Minibinder variants against a Saprospiraceae PepSY-like protein

The target is a beta-lactamase-inhibitor-like PepSY-like domain-containing protein from Saprospiraceae.

Target sequence: MQDFFVPNDILRVFRGLYPNVDLCQVEWSWEVPGKIYEADFELNGHEYEVEITVTGHHLLTEIEGPEAPKSVRDVLAELYPDHSVDACTWVHYSNGDLSFEFELTSAKDGREFEVHLREDGQFLLEGIDL

Starting binder sequence: MSEDKRKAYKILRKHIAYKYSSNKNSKKIQEEIQEIEKIFEELLESEDDNLDLIFELAEKLAQ

This is the structural model for those sequences.
């Protein structure tokens, strides 16, 4: 059985990223055992997942709940006009930049997949949810 | 593929795609992207959990 605790160095990184979040409301787990911590919390009705390596490096934060900006949604609709959008996740990187992950379903054949766009609408990737 | 490997791959895939997207015009950066993509393909096809390799990639990306 794998013991779990969050070292003070990791908590310090988290506090630097989210200084106004009450630590009592944060659930910690392994995203990758022994390698990547995940901090889960809810803020303003949105779910946050923060990924920090065991050496204290913030990889990214995923935010579920908020709708993507209209400019990004318009690009998505232009690229995939015959698809429904099942979910959107905001992806915050350590440098402050954003991208958006969309889960889509094709109206033509019901196929489900993911599309990832930059904040400026540039296409990043398309793939099957593994 | 194990659930842990799948989770780690999904995080790294997003980070790598974003970090190098704005540097497509640099030959050096394009070569780095191709090497990283090849490593990801090998990780996906591996039958073993390669958590050490995934961690090494995460550390590189975090810098």
């Amino acid at each position: 059985m794998q013991d779990f605790f969050v070292p003070n160095d990791i908590l310090r990184v988290f506090r630097g990223l989210y200084p106004n979040v009450d630590l009592c409301q944060v659930e910690w787990s392994w995203e990758v055992p022994g390698k990547i911590y995940e901090a889960d919390f809810e803020l303003n009705g949105h779910e946050y997942e923060v990924e920090i390596t065991v050496t204290g490096h913030h990889l990214l934060t995923e935010i579920e709940g908020p709708e993507a900006p209209k400019s990004v949604r318009d690009v998505l609709a232009e690229l995939y006009p015959d698809h429904s959008v099942d979910a959107c996740t905001w992806v915050h990187y350590s440098n402050g930049d954003l991208s958006f992950e969309f889960e889509l379903t094709s109206a033509k054949d019901g196929r489900e997949f993911e599309v990832h766009l930059r904040e400026d609408g540039q296409f990043l990737l398309e793939g099957i949810d593994l | 593929m194990s659930e842990d490997k799948r989770k780690a791959y999904k995080i790294l895939r997003k980070h790598i795609a974003y970090k190098y997207s704005s540097n497509k015009n640099s030959k050096k950066i394009q070569e780095e992207i191709q090497e990283i993509e090849k490593i990801f393909e090998e990780l996906l096809e591996s039958e073993d959990d390669n958590l050490d390799l995934i961690f090494e990639l995460a550390e590189k990306l975090a810098q």

All structures and effects on binding described here are computed predictions, with no laboratory measurement behind them.

The first candidate is R13I/A62Q, and the predicted direction for binding is downward. It swaps a positive side chain in binder helix 1 for a branched hydrophobic one and puts a longer, polar residue in helix 3. Neither this candidate nor the start can be placed reliably on the target, so contacts cannot explain the drop. The start remains the incumbent.

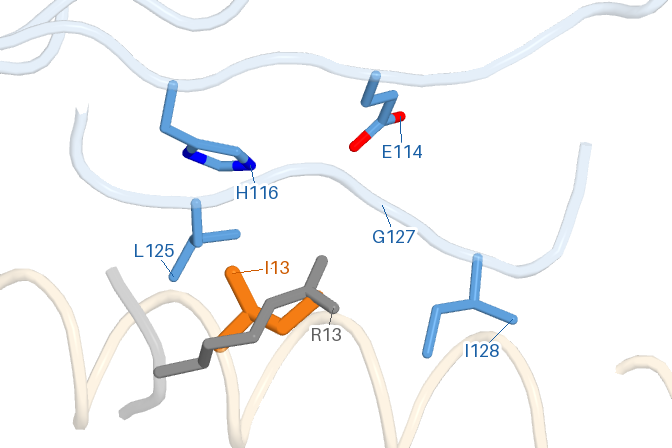
R13I near target E114, H116, L125 and I128, with the old side chain in gray, the new one in orange and target residues in blue. Here and below, any dashes link polar atoms that lie close in one sampled model; the discussion ignores those that don't recur across predictions.

In the D49E variant, predicted recognition of the target is about equal to the incumbent's. This binder loop residue keeps its negative charge and grows by a methylene group, but the glutamate finds no lasting partner on the target. The edit is not kept.

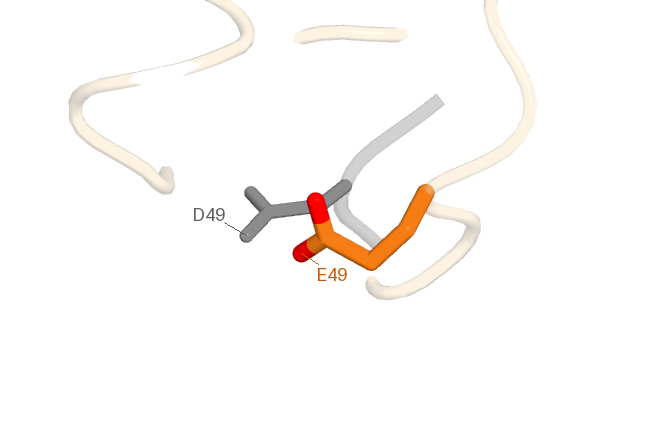
D49E, with no target residue near enough to be drawn.

Q63R is expected to make little difference to binding. It adds a positive charge at the binder's C-terminal end. The binding mode is uncertain with either residue, leaving no contact to interpret, and the incumbent stays.

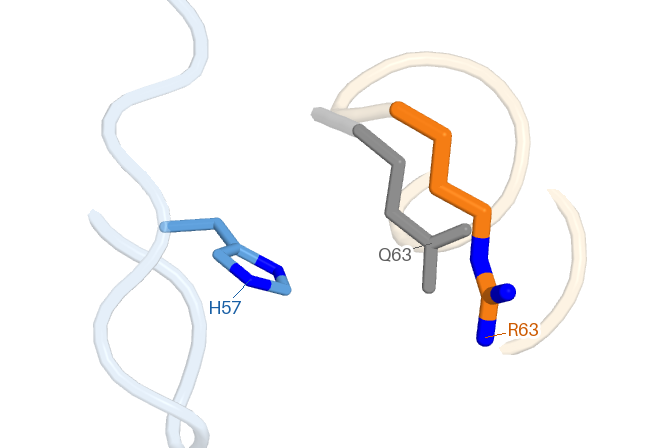
Q63R beside target H57.

For Y18S/A62S, the modelled trend in binding is downward. Binder helix 1 loses a large aromatic ring, while helix 3 trades an alanine for a more polar residue. Serine generally supports helices less well, which might contribute, but neither design has a dependable placement and the two edits cannot be separated here. Both are dropped.

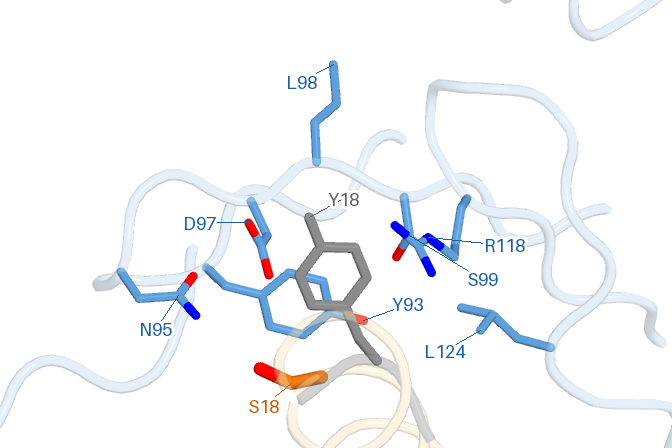
Y18S among target Y93, D97, R118 and L124.

In the H15Q/S21A variant, predicted recognition improves over the incumbent, and a defined binding mode appears where there was none. Both edits lie in binder helix 1. Q15 rests against target L59 and hydrogen bonds to its backbone, while the backbone of binder A21 hydrogen bonds to target R118. The flexible amide of glutamine may suit the target's strand, and alanine may steady the helix, but the credit belongs to the pair. This candidate becomes the incumbent.

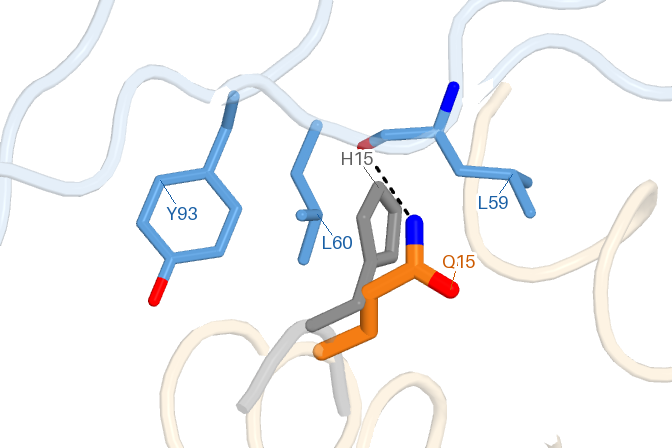
H15Q with target L59, L60 and Y93.

F55W probably impairs binding, according to the prediction. In binder helix 3, F55 lies against target K35, whose long hydrocarbon stem can support an aromatic ring. With tryptophan, the binder no longer settles into a clear position, suggesting that the larger ring system fits this spot poorly. F55 stays.

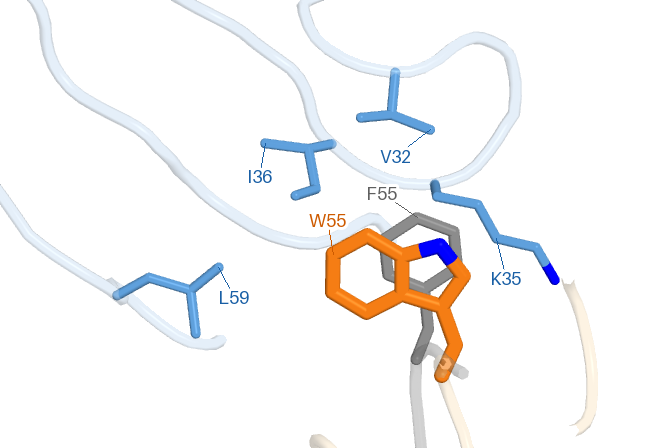
F55W with target V32, K35, I36 and L59.

For K14R/A62S, predicted binding moves sharply downward. Binder K14, in helix 1, lies along target L60 and H116 and forms a salt bridge with target E62. Binder A62, in helix 3, only grazes target H58, L59 and S94. The edited binder has no reliable placement. The closer involvement of K14 makes it a natural suspect, but this pair alone cannot divide the blame. Neither edit is kept.

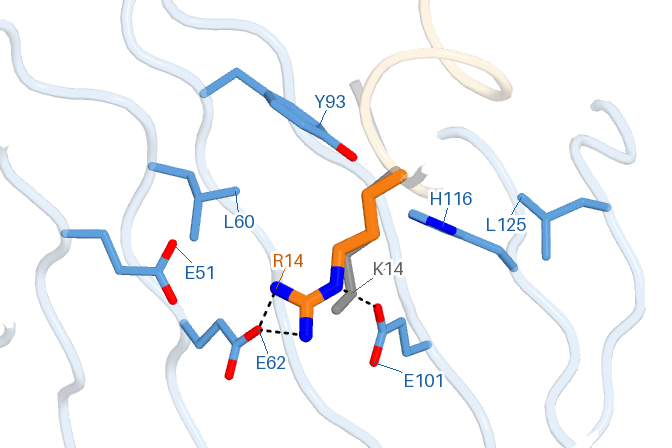
K14R among target L60, E62, Y93, E101 and H116.

In the D4E variant, computed recognition is about level with the incumbent's. Near the start of binder helix 1, either acid leans on target P33, so the extra length seems to add nothing. Elsewhere, binder I11 loses its contact with target L59 without an evident cost. D4 stays.

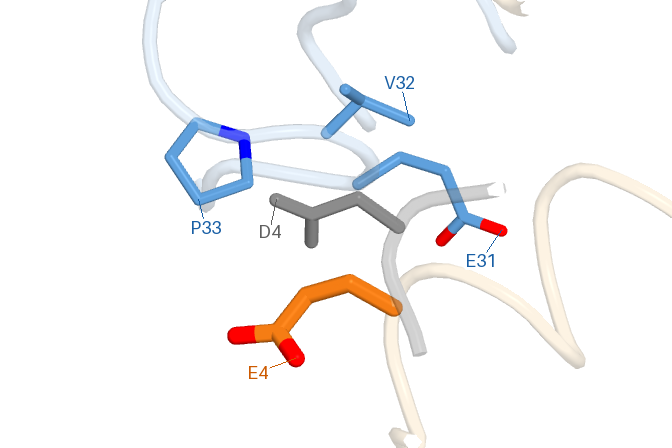
D4E beside target E31, V32 and P33.

A21Y is predicted to leave binding much as it is. The backbone hydrogen bond from this helix 1 position to target R118 survives, and the new ring reaches target Q122 and L124. There appears to be room for a large side chain, although the added contact brings no clear advantage. The incumbent keeps A21.

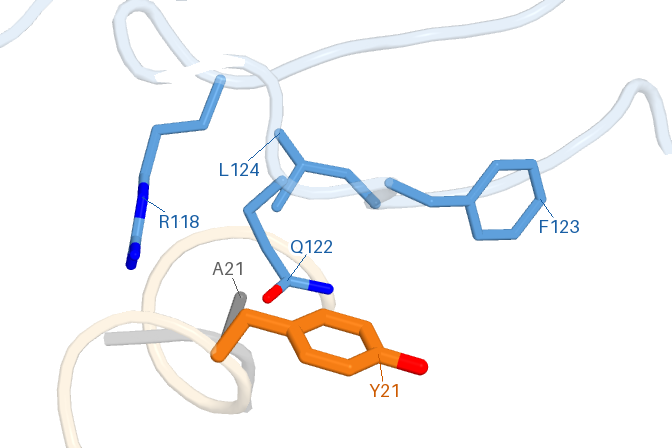
A21Y with target R118, Q122, F123 and L124.

For Y18H, modelled binding shows no clear movement either way. Binder Y18 sits against target Y93, D97 and R118 and hydrogen bonds to D97. Histidine retains the Y93 and D97 contacts, including the hydrogen bond, while binder A21 picks up packing against R118. Binder Q15 loses its hydrogen bond to target L59, and binder E59 loses touch with target H57. The smaller polar ring seems an adequate substitute, but it is not adopted.

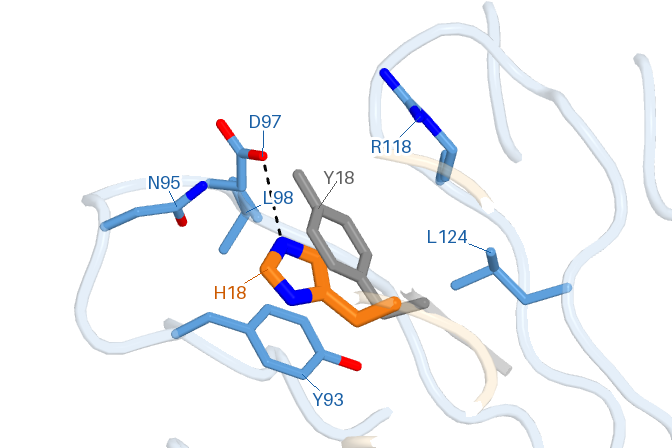
Y18H among target Y93, D97, R118 and L124.

In the R13Q/K14A variant, predicted recognition is far poorer than in the incumbent. Two neighboring positive charges leave binder helix 1. R13 only brushes target L125, I128 and L130, whereas K14 pairs with target E62 and lies against L60 and H116, a reach that alanine cannot match. The binding mode becomes uncertain. Lost charge and packing are plausible causes, though each edit's share is unknown, and both are discarded.

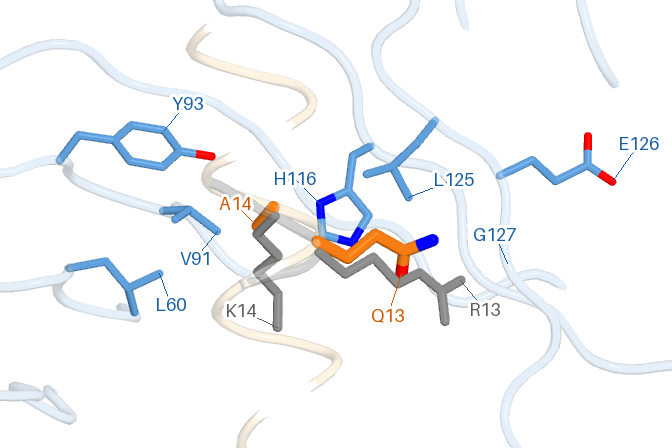
R13Q/K14A with target L60, Y93, H116 and L125.

A17L is expected to weaken binding. The methyl group of binder A17, in helix 1, nestles against target L124 and L125, and the leucine variant cannot be positioned with confidence. A hydrophobic neighborhood does not always have spare volume, and the helix may pass too close here to admit leucine. A17 stays.

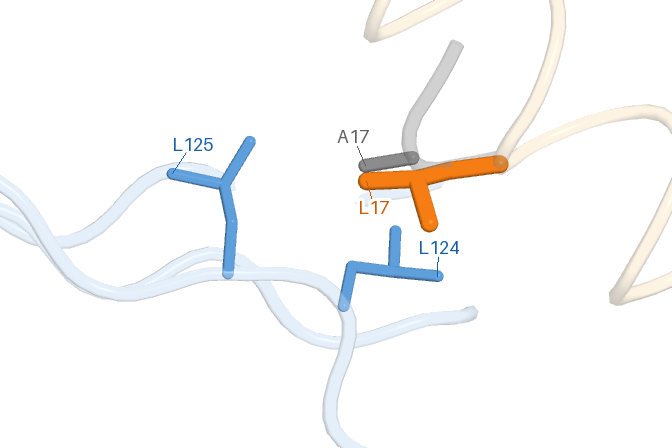
A17L laid onto the earlier design's pose, beside target L124 and L125.

For K14R alone, the predicted direction is downward. The charge is conserved, yet the arrangement in which lysine meets target L60, H116 and E62 gives way to an uncertain one. Arginine's broad, flat guanidinium group may not fit where lysine's compact amino group does. The loss is smaller than with K14R/A62S, suggesting that A62S adds a cost in that pair. The incumbent is unchanged.

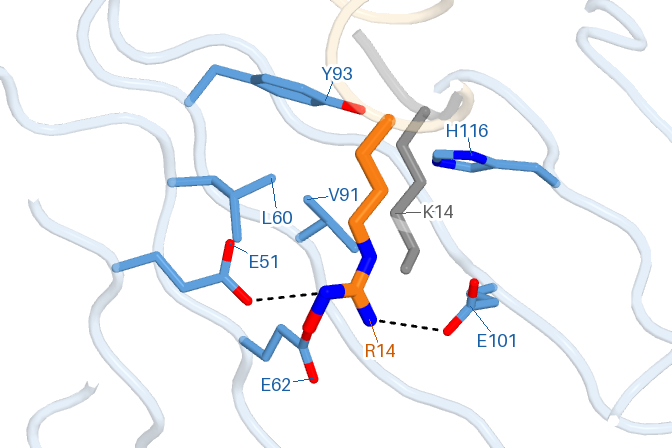
K14R with target E51, L60, E62, E101 and H116.

In the K7R/S22E variant, modelled recognition roughly matches the incumbent's. Both edits are in binder helix 1. R7 keeps the packing against target E31 and adds a hydrogen bond to its backbone, and binder R13 gains one to the backbone of target I128. However, E22 gives up serine's hydrogen bond to target R118 and brings a negative charge close to target D97, while binder A21 also loses its bond to R118. Gains and losses may cancel. Neither edit is carried forward.

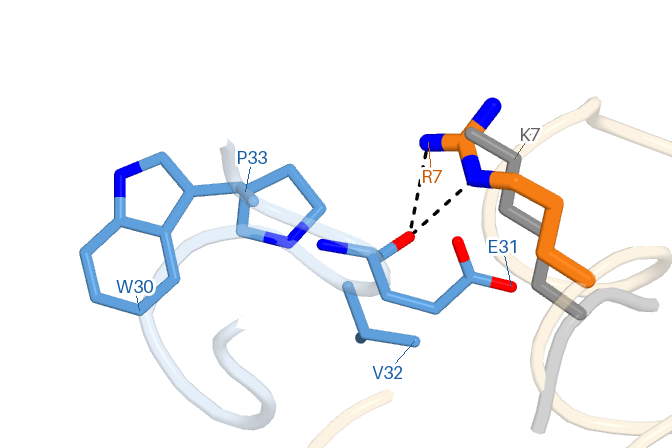
K7R beside target W30, E31, V32 and P33.

K24Y/D52E is predicted to impair binding. Binder K24, in a loop, makes only glancing contact with target Q122, while binder D52, in helix 3, forms a salt bridge with target K35. After the edits, the placement is unreliable. A longer acid could misalign the salt bridge, or tyrosine could disturb the loop, and this candidate cannot distinguish the two. It is set aside.

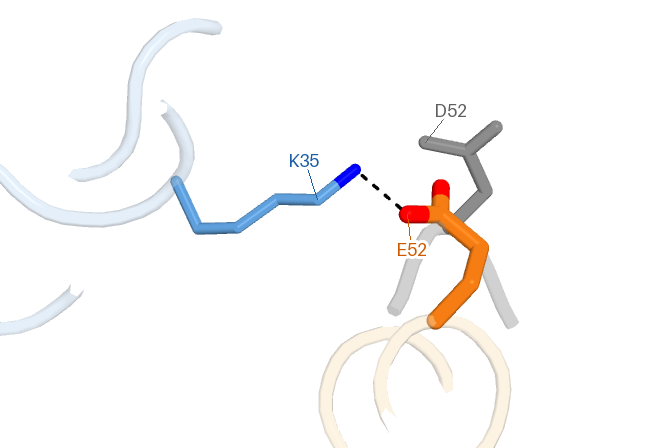
D52E beside target K35.

For Y18I, computed binding moves strongly upward. Isoleucine meets the same target residues as tyrosine, Y93, D97 and R118, but cannot offer the side-chain hydrogen bond to D97. Binder S22 now bonds to that aspartate, and binder K14 gains contact with target Y93. Binder I11 and E59 lose their packing against target L60 and H57, respectively, and binder A21 loses its bond to target R118.

A compact hydrophobic residue may let helix 1 seat better. That reading fits the neutral result with histidine and the poorer result of the earlier pair containing serine. Y18I joins H15Q/S21A in the new incumbent.

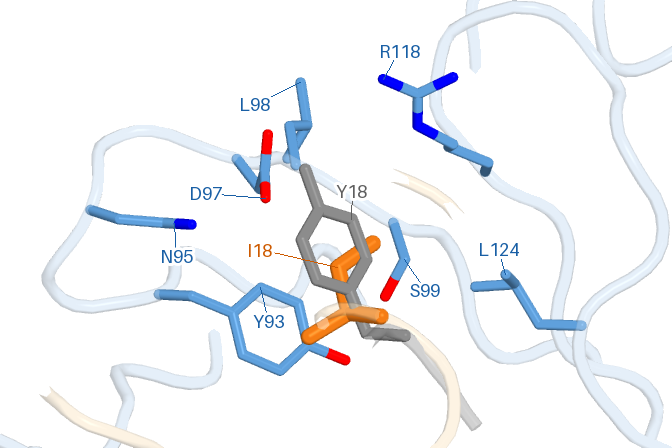
Y18I among target Y93, D97, R118 and L124.

In the R13Q variant, predicted recognition is poorer than in the incumbent. Binder R13 only skims target L125, E126, G127 and I128, while glutamine settles against L125, so close contacts do not explain the decline. The positive charge may matter at longer range near this acidic stretch of the target. R13 stays.

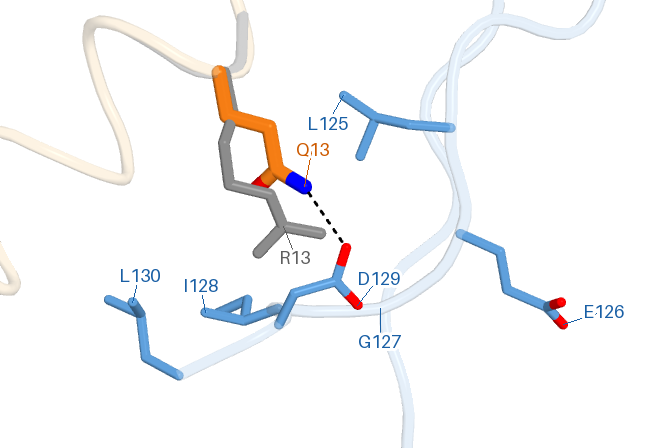
R13Q alongside target residues L125 through L130.

Y9L is predicted to improve binding greatly. In binder helix 1, Y9 has no consistent target partner, and leucine itself only just reaches target L130. Its neighbors change more: binder K10 now rests on target L130, and binder I11 on target E51 and L60, although binder Q15 loses its hydrogen bond to target L59. The benefit may be indirect, through leucine's preference for helices or a shift in how this helix sits. The edit is kept.

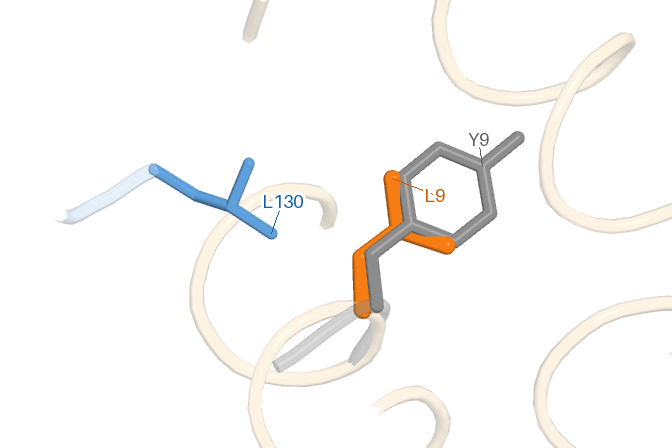
Y9L beside target L130.

The best design overall is this last incumbent, Y9L/H15Q/Y18I/S21A. Its predicted binding ranks far above that of the start, and its interface is modelled with confidence.

Final binder sequence: MSEDKRKALKILRKQIAIKYASNKNSKKIQEEIQEIEKIFEELLESEDDNLDLIFELAEKLAQ

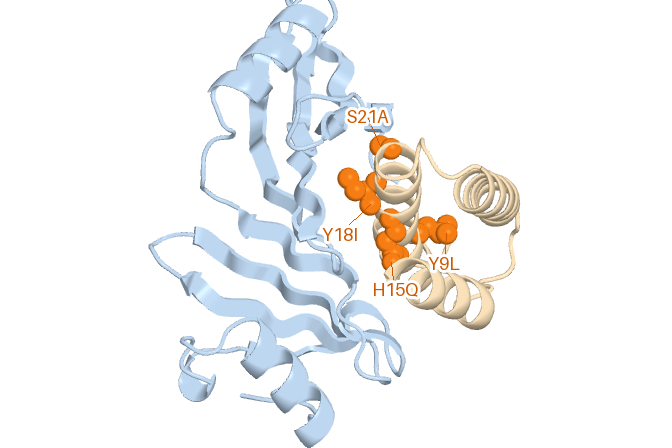
The whole final complex, with the target in pale blue, the binder in pale orange and the side chains that differ from the start as orange spheres.

The predictions favor a binder whose helix 1 presents positive side chains to the target's acidic residues. In the final model, binder K14 forms salt bridges with target E62 and E101, binder R13 with target E114, and binder K10 with target D129. Lysine is preferred at 14 even over arginine, and arginine at 13 over glutamine. Hydrogen bonds flank this group, from binder R6 to the backbone of target L130 and from binder S22 to target D97 and R118.

Among these polar contacts, the predictions favor nonpolar side chains of modest size. Binder I18 fits against target Y93, D97, R118 and L124, binder A17 against target L124, and binder I11 against target E51, L59 and L60. Leucine at binder position 9 and the Q15/A21 pair are also favored, though none is a main contact in the final model.

In helix 3, binder L51, D52 and F55 gather around target K35, supplying an aliphatic chain, an acid and a phenyl ring. Binder E59 hydrogen bonds to target T53, T55 and H57, and the small binder residues A58 and A62 meet target L59 and S94, respectively. The binder changes to avoid, on these predictions, are extra bulk as in A17L or F55W, replacement of K14, and loss of the charge at 13, with A62S and the K24Y/D52E pair also under suspicion.